Mutating a minibinder against a DUF664 domain-containing protein

The target is a DUF664 domain-containing protein from Actinomycetota: MTITLDDFEVFCRRSFDGVLAVVDRLGDELINQHPPHTGGSTPYALVTHILGACEWWVGHMVAGDESHRVRSDEFAASGSVAELHAAIADWLAQLTDRRPVLAAATELTEIPKTQIPLAGEWTVGAALIHAYEELAQHLGHLEVTADLLLANR

The starting minibinder is: MTEKELKKKLKLHLDFYKVFGPGDSVERLYRISFKEFLAEFYRSAGDKASKETLDYADQVQELLDNNEPLDEELIEKFYEQFKKED

The two are predicted to dock like this:
């Protein structure tokens, strides 16, 4: 039994639906505020980071697209709920468009060490699972951040 | 490992750190990779590298050894100094 690209896409889309639900609850008023008592990232920044991580692992590492990602810019980002909806919709459209390239990449078993400075063996499948790991972990992070902001308003 | 390969691997670590930074879920695996790089750097280039390059490498090694947060600016200074050496 194996995990499929359909499984990967289904779980990514369900998690992004969760992200959108959270940012909709917060609204433009709260999405650029830091949670009280923690000094943690704003919801906008967390979503920007989620998209950056997904693009790096799926788009760059697996699909081979060029990356200009700067992580620190993600945590300084701000904007509107509408902008986050547009960014998520755009990334999901690119995921769909990438399906043929991702399918071809799953024939590869390892990511060369000349491309990835991480201990352990990294396969294409591991990179895809890790992209989902980032998405799901930070959705949970976002949900807690939202609870703190809503309690403190 | 040749100096060219070491510079390329150091660049890879710098560029990747810009992608994830401290607190990321893969940070432990990255730190292990950097420790392995430093071991190879000292073995292959330790006698040839400038005092400035060795000082930056020592600072990174100390952060890794003490489980302190890595510093992107320090990693960049290490790379920029080492890059311009033979």
């Amino acid at each position: 039994m194996t995990i499929t690209l359909d499984d990967f896409e289904v779980f990514c889309r369900r998690s992004f639906d969760g992200v959108l639900a959270v940012v909709d609850r917060l609204g433009d008023e709260l999405i650029n505020q830091h949670p009280p008592h923690t000094g943690g990232s704003t919801p906008y920044a967390l979503v920007t980071h989620i998209l950056g991580a997904c693009e790096w692992w799926v788009g760059h590492m697996v699909a081979g697209d060029e990356s200009h990602r700067v992580r620190s810019d993600e945590f300084a980002a701000s904007g509107s709920v509408a902008e986050l909806h547009a960014a998520i919709a755009d990334w999901l459209a690119q995921l769909t468009d990438r399906r043929p390239v991702l399918a071809a990449a799953t024939e590869l078993t390892e990511i060369p060490k000349t491309q990835i400075p991480l201990a352990g063996e990294w396969t294409v499948g591991a990179a895809l699972i890790h992209a989902y790991e980032e998405l799901a972990q930070h959705l949970g992070h976002l949900e807690v951040t939202a609870d703190l902001l809503l309690a403190n308003r | 490992m040749t100096e060219k390969e070491l510079k390329k691997k150091l660049k890879l670590h710098l560029d990747f750190y810009k992608v994830f930074g401290p607190g990321d879920s893969v940070e432990r695996l990255y730190r292990i990779s950097f420790k392995e790089f430093l071991a190879e750097f000292y073995r292959s280039a330790g006698d040839k590298a400038s005092k400035e390059t060795l000082d930056y490498a020592d600072q990174v090694q100390e952060l890794l050894d003490n489980n302190e947060p890595l510093d992107e600016e320090l990693i960049e200074k290490f790379y920029e100094q080492f890059k311009k050496e033979d």

All structures and changes in binding reported here are predictions, not measurements.

The first variant mutates the binder with Phe16→Asn, Asp24→Asn and Leu29→His. Phe16, in helix 1, rests against target Trp56, Trp57, Pro117 and Leu118, and loop residue Asp24 sits near the like charge of target Glu134. Leu29, in helix 2, contacts target Leu118, Ala119 and Trp122. With these mutations in place, predicted binding falls sharply, so the start remains the incumbent, the best design so far. No reliable complex emerges. Losing the aromatic ring is a plausible cause, but no mutation is isolated.

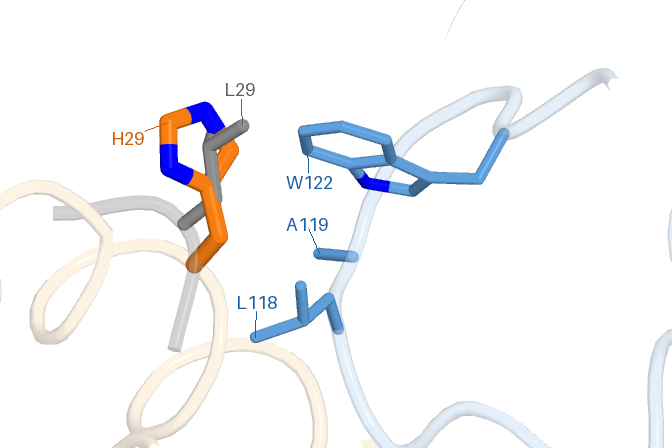
Leu29→His, with the old side chain gray, the new one orange, and target Leu118, Ala119 and Trp122 blue. Dashes in these pictures mark polar contacts in a single prediction; the description keeps to bonds found in a majority of the models.

Next come Phe16→Ile, Leu29→Met and Ser33→Trp. Ser33, in helix 2, lies against target Pro117 and Leu118 and hydrogen-bonds to the proline's backbone. Modelled binding deteriorates badly versus the incumbent, and the binder's placement becomes uncertain. All three replacements are hydrophobic, which suggests that greasiness alone does not satisfy this surface.

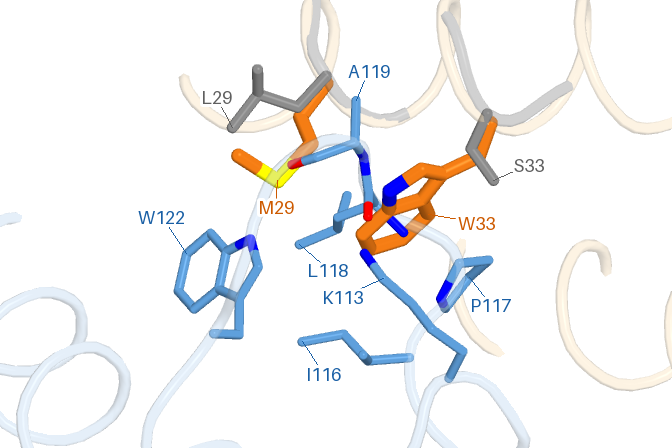
Ser33→Trp and Leu29→Met, laid onto the earlier pose, near target Pro117, Leu118, Ala119 and Trp122.

Tyr30→Asn changes a single helix 2 residue that covers target Pro117 and Leu118. This variant is predicted to engage the target far less strongly than the incumbent, with no dependable binding mode. Aromatic rings stack well on proline, and a small polar amide probably cannot replace that surface.

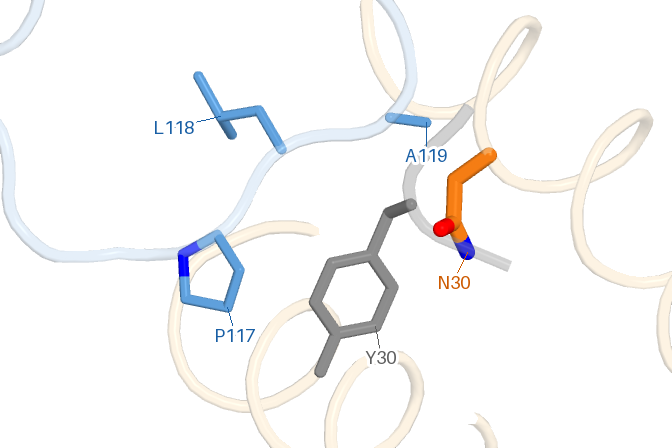
Tyr30→Asn beside target Pro117, Leu118 and Ala119.

His13→Met and Val19→Trp both fall in helix 1. His13 touches target Pro117, while Val19 contacts target Trp56 and Arg69, hydrogen-bonding to the latter through its backbone. Adding the pair should make binding much weaker. The new contacts cannot be trusted, but tryptophan may be too bulky, or the histidine ring may be missed.

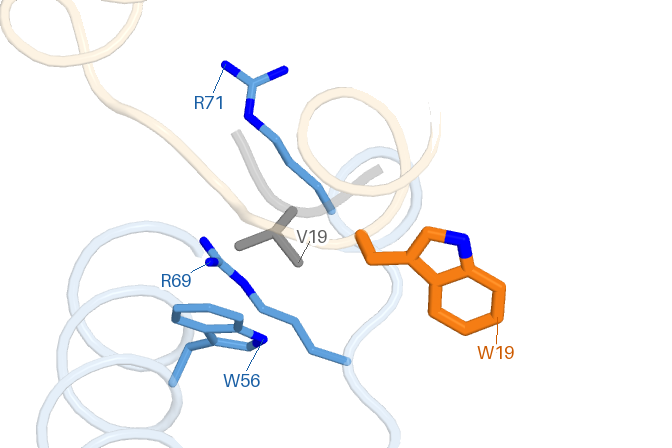
Val19→Trp beside target Trp56, Arg69 and Arg71.

Another variant combines Phe16→Arg, Gly21→Pro and Ile32→Lys. Loop residue Gly21 grazes target Arg71, and Ile32 in helix 2 leans on target Ala119. With these in place, computed binding drops steeply and no clear docking remains. Putting a charge into Phe16's hydrophobic site could be costly, as could restricting the loop with proline.

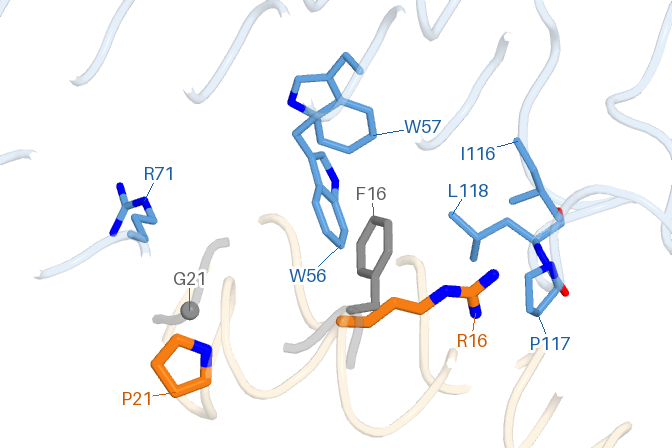
Phe16→Arg and Gly21→Pro with target Trp56, Trp57, Arg71, Pro117 and Leu118.

Pro22→Leu alters a loop residue that just brushes target Arg71, and Leu29→Phe revisits the position beside target Trp122. Predicted binding holds about steady, and the incumbent stays. Leu22 remains peripheral. Phe29 loses the Trp122 contact but keeps target Leu118 and Ala119, including an existing backbone hydrogen bond to Ala119, so leucine itself seems dispensable.

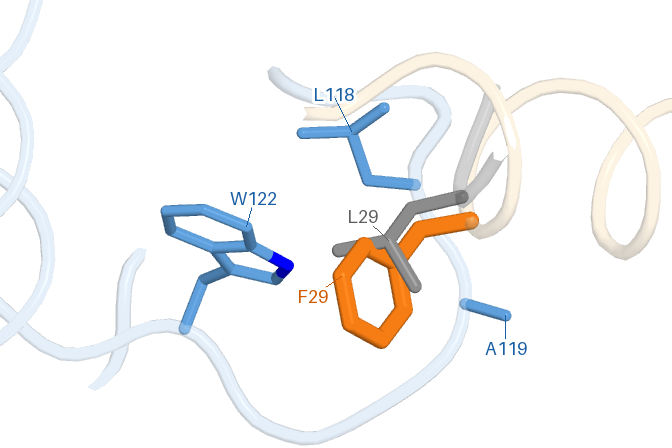
Leu29→Phe beside target Leu118, Ala119 and Trp122.

His13→Tyr, Leu29→Lys and Tyr30→Val all change residues facing the target loop that carries Pro117 and Leu118. The variant is expected to engage much less strongly than the incumbent, and it cannot be placed reliably. Losing Tyr30 might be enough, given the earlier asparagine result.

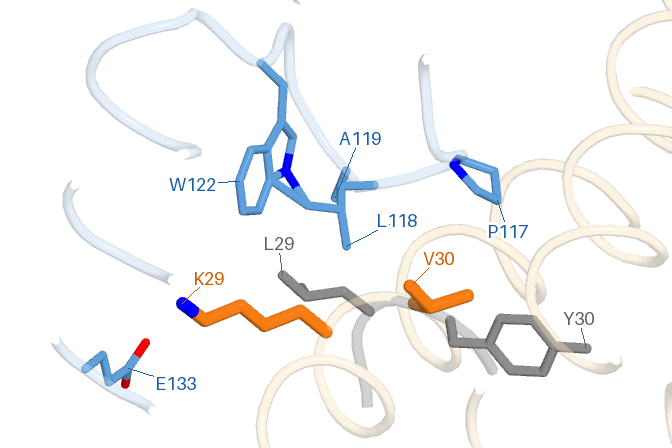
Leu29→Lys and Tyr30→Val with target Pro117, Leu118, Ala119 and Trp122.

Lys18→Gln comes with Ser33→Met. Lys18, in helix 1, shares a backbone hydrogen bond with target Arg71. Adding these mutations should weaken binding greatly, and the model offers no trustworthy complex. Glutamine could keep a backbone bond, so suspicion falls on methionine, which is larger than Ser33 and lacks its hydroxyl.

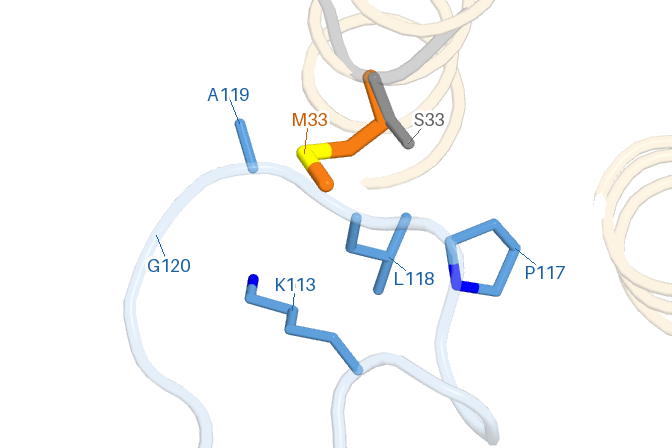
Ser33→Met, laid onto the earlier pose, near target Lys113, Pro117 and Leu118.

Gly21→Tyr and Tyr30→Leu change the residues by target Arg71 and Pro117, respectively. With both in place, predicted binding falls a long way and the docking is unresolved. Leucine may be a poor substitute for the ring at 30, though a bulky residue at 21 could also disturb the binder's loop.

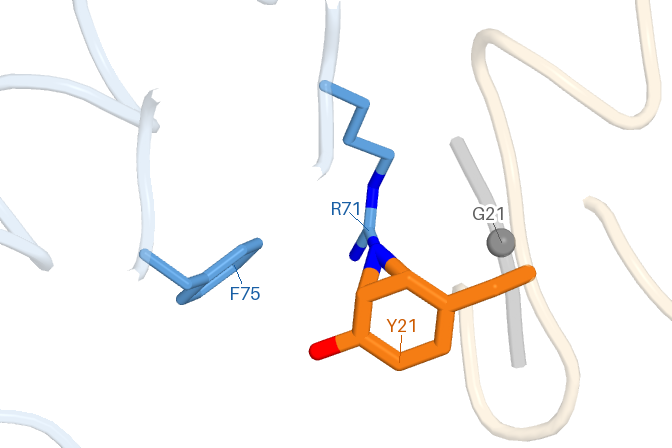
Gly21→Tyr beside target Arg71 and Phe75.

Leu12→Ala, Phe16→Asn and Ser25→Tyr follow. Leu12, in helix 1, lies along target Thr114 through Pro117, and loop residue Ser25 hydrogen-bonds to target Glu134. Computed binding deteriorates severely versus the incumbent, leaving no credible contacts to inspect. Shrinking two hydrophobic side chains probably strips away packing, although the tyrosine may contribute.

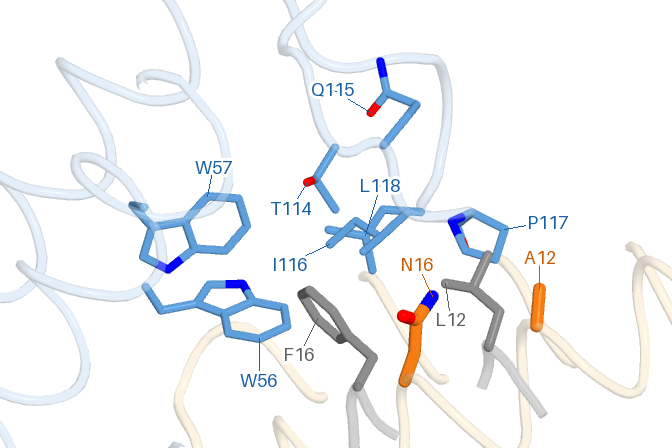
Phe16→Asn and Leu12→Ala with target Trp56, Trp57 and Thr114 through Leu118.

Gly21→Asp, at the glycine skimming target Arg71, is paired with Glu62→Lys, at a helix 3 position with no lasting target contact. This variant is predicted to engage more strongly than the incumbent and replaces it. Asp21 forms a salt bridge with target Arg71, hydrogen-bonds to His138 and touches His49, while binder Ser25 gains a hydrogen bond to target Glu133. Lys62 still makes no steady contact, so the aspartate is the likelier cause, its new partners apparently outweighing repulsion from nearby target Glu134.

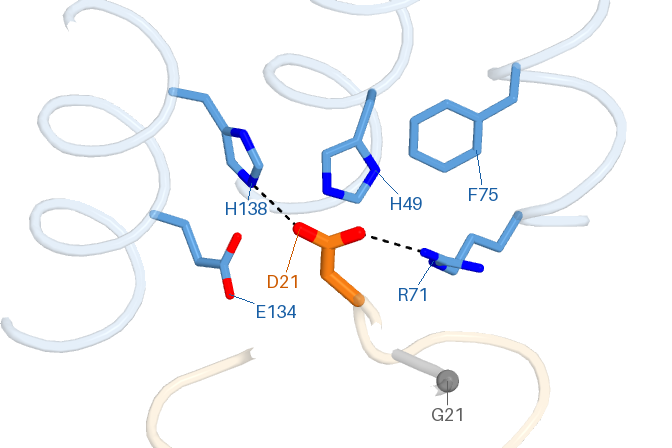
Gly21→Asp, with the old binder laid onto the new pose, near target His49, Arg71, Glu134 and His138.

Val19→Ile slightly enlarges the side chain against target Trp56 and Arg69. Adding it should make binding little different, and it is not kept. Ile19 preserves the same packing and backbone hydrogen bond, so the extra carbon seems to fit without adding anything.

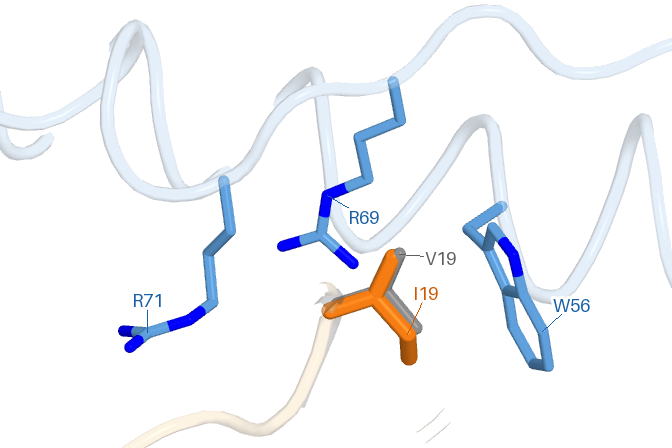
Val19→Ile beside target Trp56, Arg69 and Arg71.

Val19→Lys, Phe20→Asp and Ser25→Asn arrive together. Loop residue Phe20 hydrogen-bonds through its backbone to target Arg71. With these in place, modelled binding falls. Asp20 gains a salt bridge to target Arg69 and touches Trp56, but Lys19 loses valine's packing, and Asn25 bonds to target Gln137 instead of Glu133. Binder Leu12 and Ser33 also lose packing against target Ile116 and Pro117, respectively. The new salt bridge apparently cannot repay these losses.

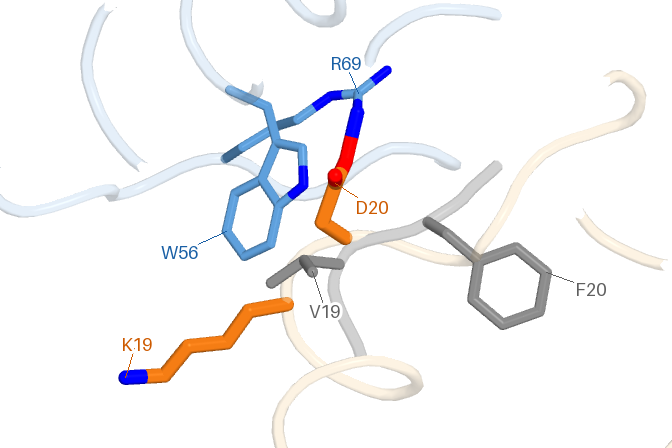
Val19→Lys and Phe20→Asp, with the old binder laid onto the new pose, near target Trp56 and Arg69.

Leu29→Asp puts a charge where leucine contacts target Leu118, Ala119 and Trp122. Predicted binding improves over the incumbent, and the mutation is carried forward. Asp29 retains the Leu118 and Ala119 contacts, backbone bond included, and now hydrogen-bonds to Trp122. A tryptophan's ring NH is a good partner for a carboxylate, which may explain the gain even though binder Phe20 loses its backbone bond to target Arg71.

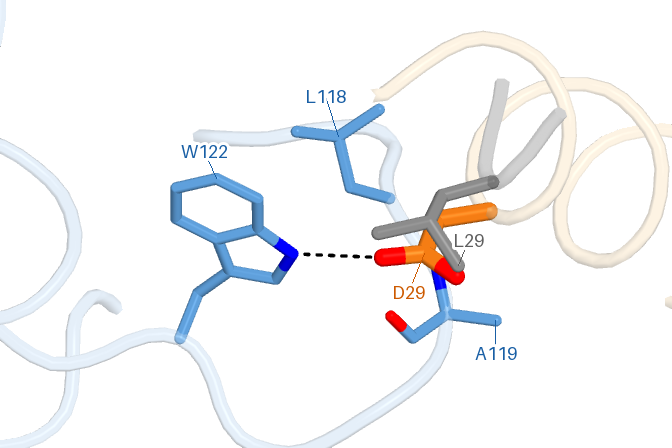
Leu29→Asp beside target Leu118, Ala119 and Trp122.

Lys9→Met, Leu12→Ile and Phe20→Met are next. Lys9, in helix 1, only grazes target Lys113, Leu12 spans target Thr114 through Pro117, and Phe20 now just brushes target Arg71. The variant is expected to engage more strongly and becomes the incumbent. Met9 settles against target Thr114, Ile12 keeps only Thr114 and Pro117, and Met20 stays marginal. Binder Val19 loses its backbone bond to target Arg69. Met9's packing may help, but the contacts do not clearly explain the gain.

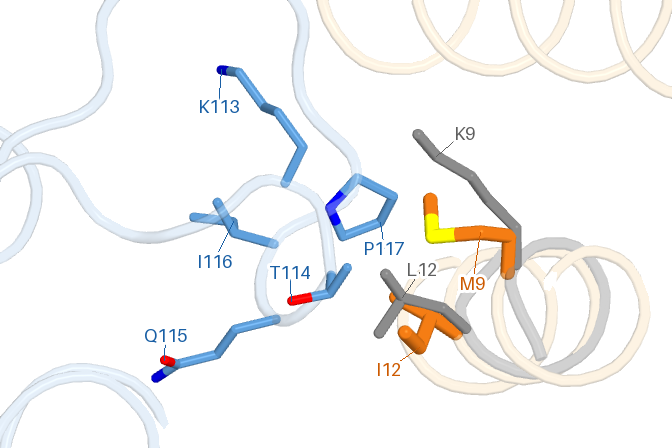
Leu12→Ile and Lys9→Met along target Lys113 through Pro117.

Ile12→Met, Val19→Ile and Asp21→Asn change two packing residues and the aspartate, which now hydrogen-bonds to target His49 and His138 besides pairing with Arg71. Adding them should make binding weaker, so the incumbent stays. Asn21 hydrogen-bonds to His49 and Arg71 but loses the salt bridge and the His138 bond. Met12 reaches target Gln115 and Ile116, while binder Met9 loses target Thr114. Since Val19→Ile was neutral alone, the missing charge is a reasonable suspect, though Met12 may share the blame.

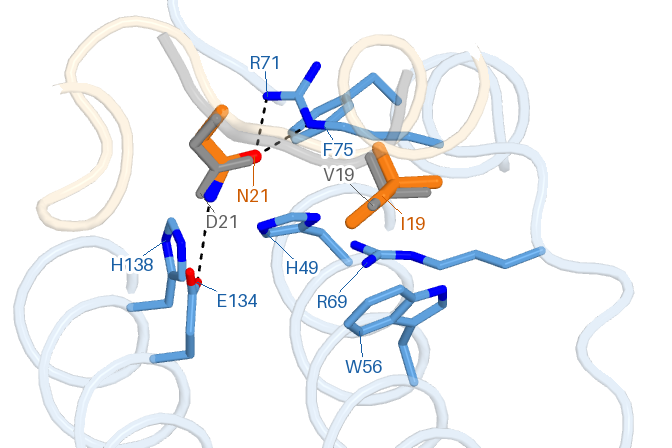
Asp21→Asn and Val19→Ile with target His49, Trp56, Arg69, Arg71 and His138.

The best design overall carries Lys9→Met, Leu12→Ile, Phe20→Met, Gly21→Asp, Leu29→Asp and Glu62→Lys. It is predicted to bind far better than the start, with a confidently modelled interface.

Its sequence is: MTEKELKKMLKIHLDFYKVMDPGDSVERDYRISFKEFLAEFYRSAGDKASKETLDYADQVQKLLDNNEPLDEELIEKFYEQFKKED

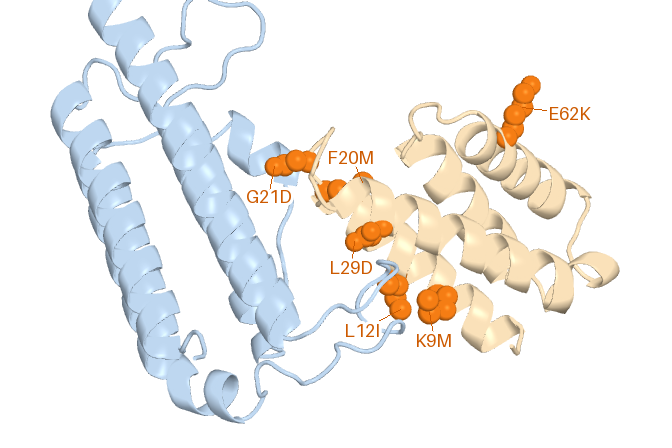
The final complex, with the target pale blue, the binder pale orange and side chains that differ from the start as orange spheres.

Against this target, the predictions favor a closely fitted hydrophobic center. Binder Phe16 bridges target Trp56, Trp57, Pro117 and Leu118, while binder His13, Val26, Tyr30, Ile32 and Ser33 line the target loop from Pro117 to Trp122. Keeping rings at 16 and 30 and a small hydrogen-bonding residue at 33 looks safest, though of these only Tyr30 is tested alone. Position 19 accepts valine or isoleucine, and Met9 and Ile12 appear to suit the patch around target Thr114.

Around that center, the predictions favor well-placed polar groups: aspartate at 21 for target Arg71, His49 and His138, aspartate at 29 for target Trp122, and the retained Ser25 for target Glu133. They argue against replacing Phe16 or Tyr30 with nonaromatic residues, enlarging Ser33, putting tryptophan or lysine at 19, or neutralizing Asp21, although most of those warnings come from variants with several mutations.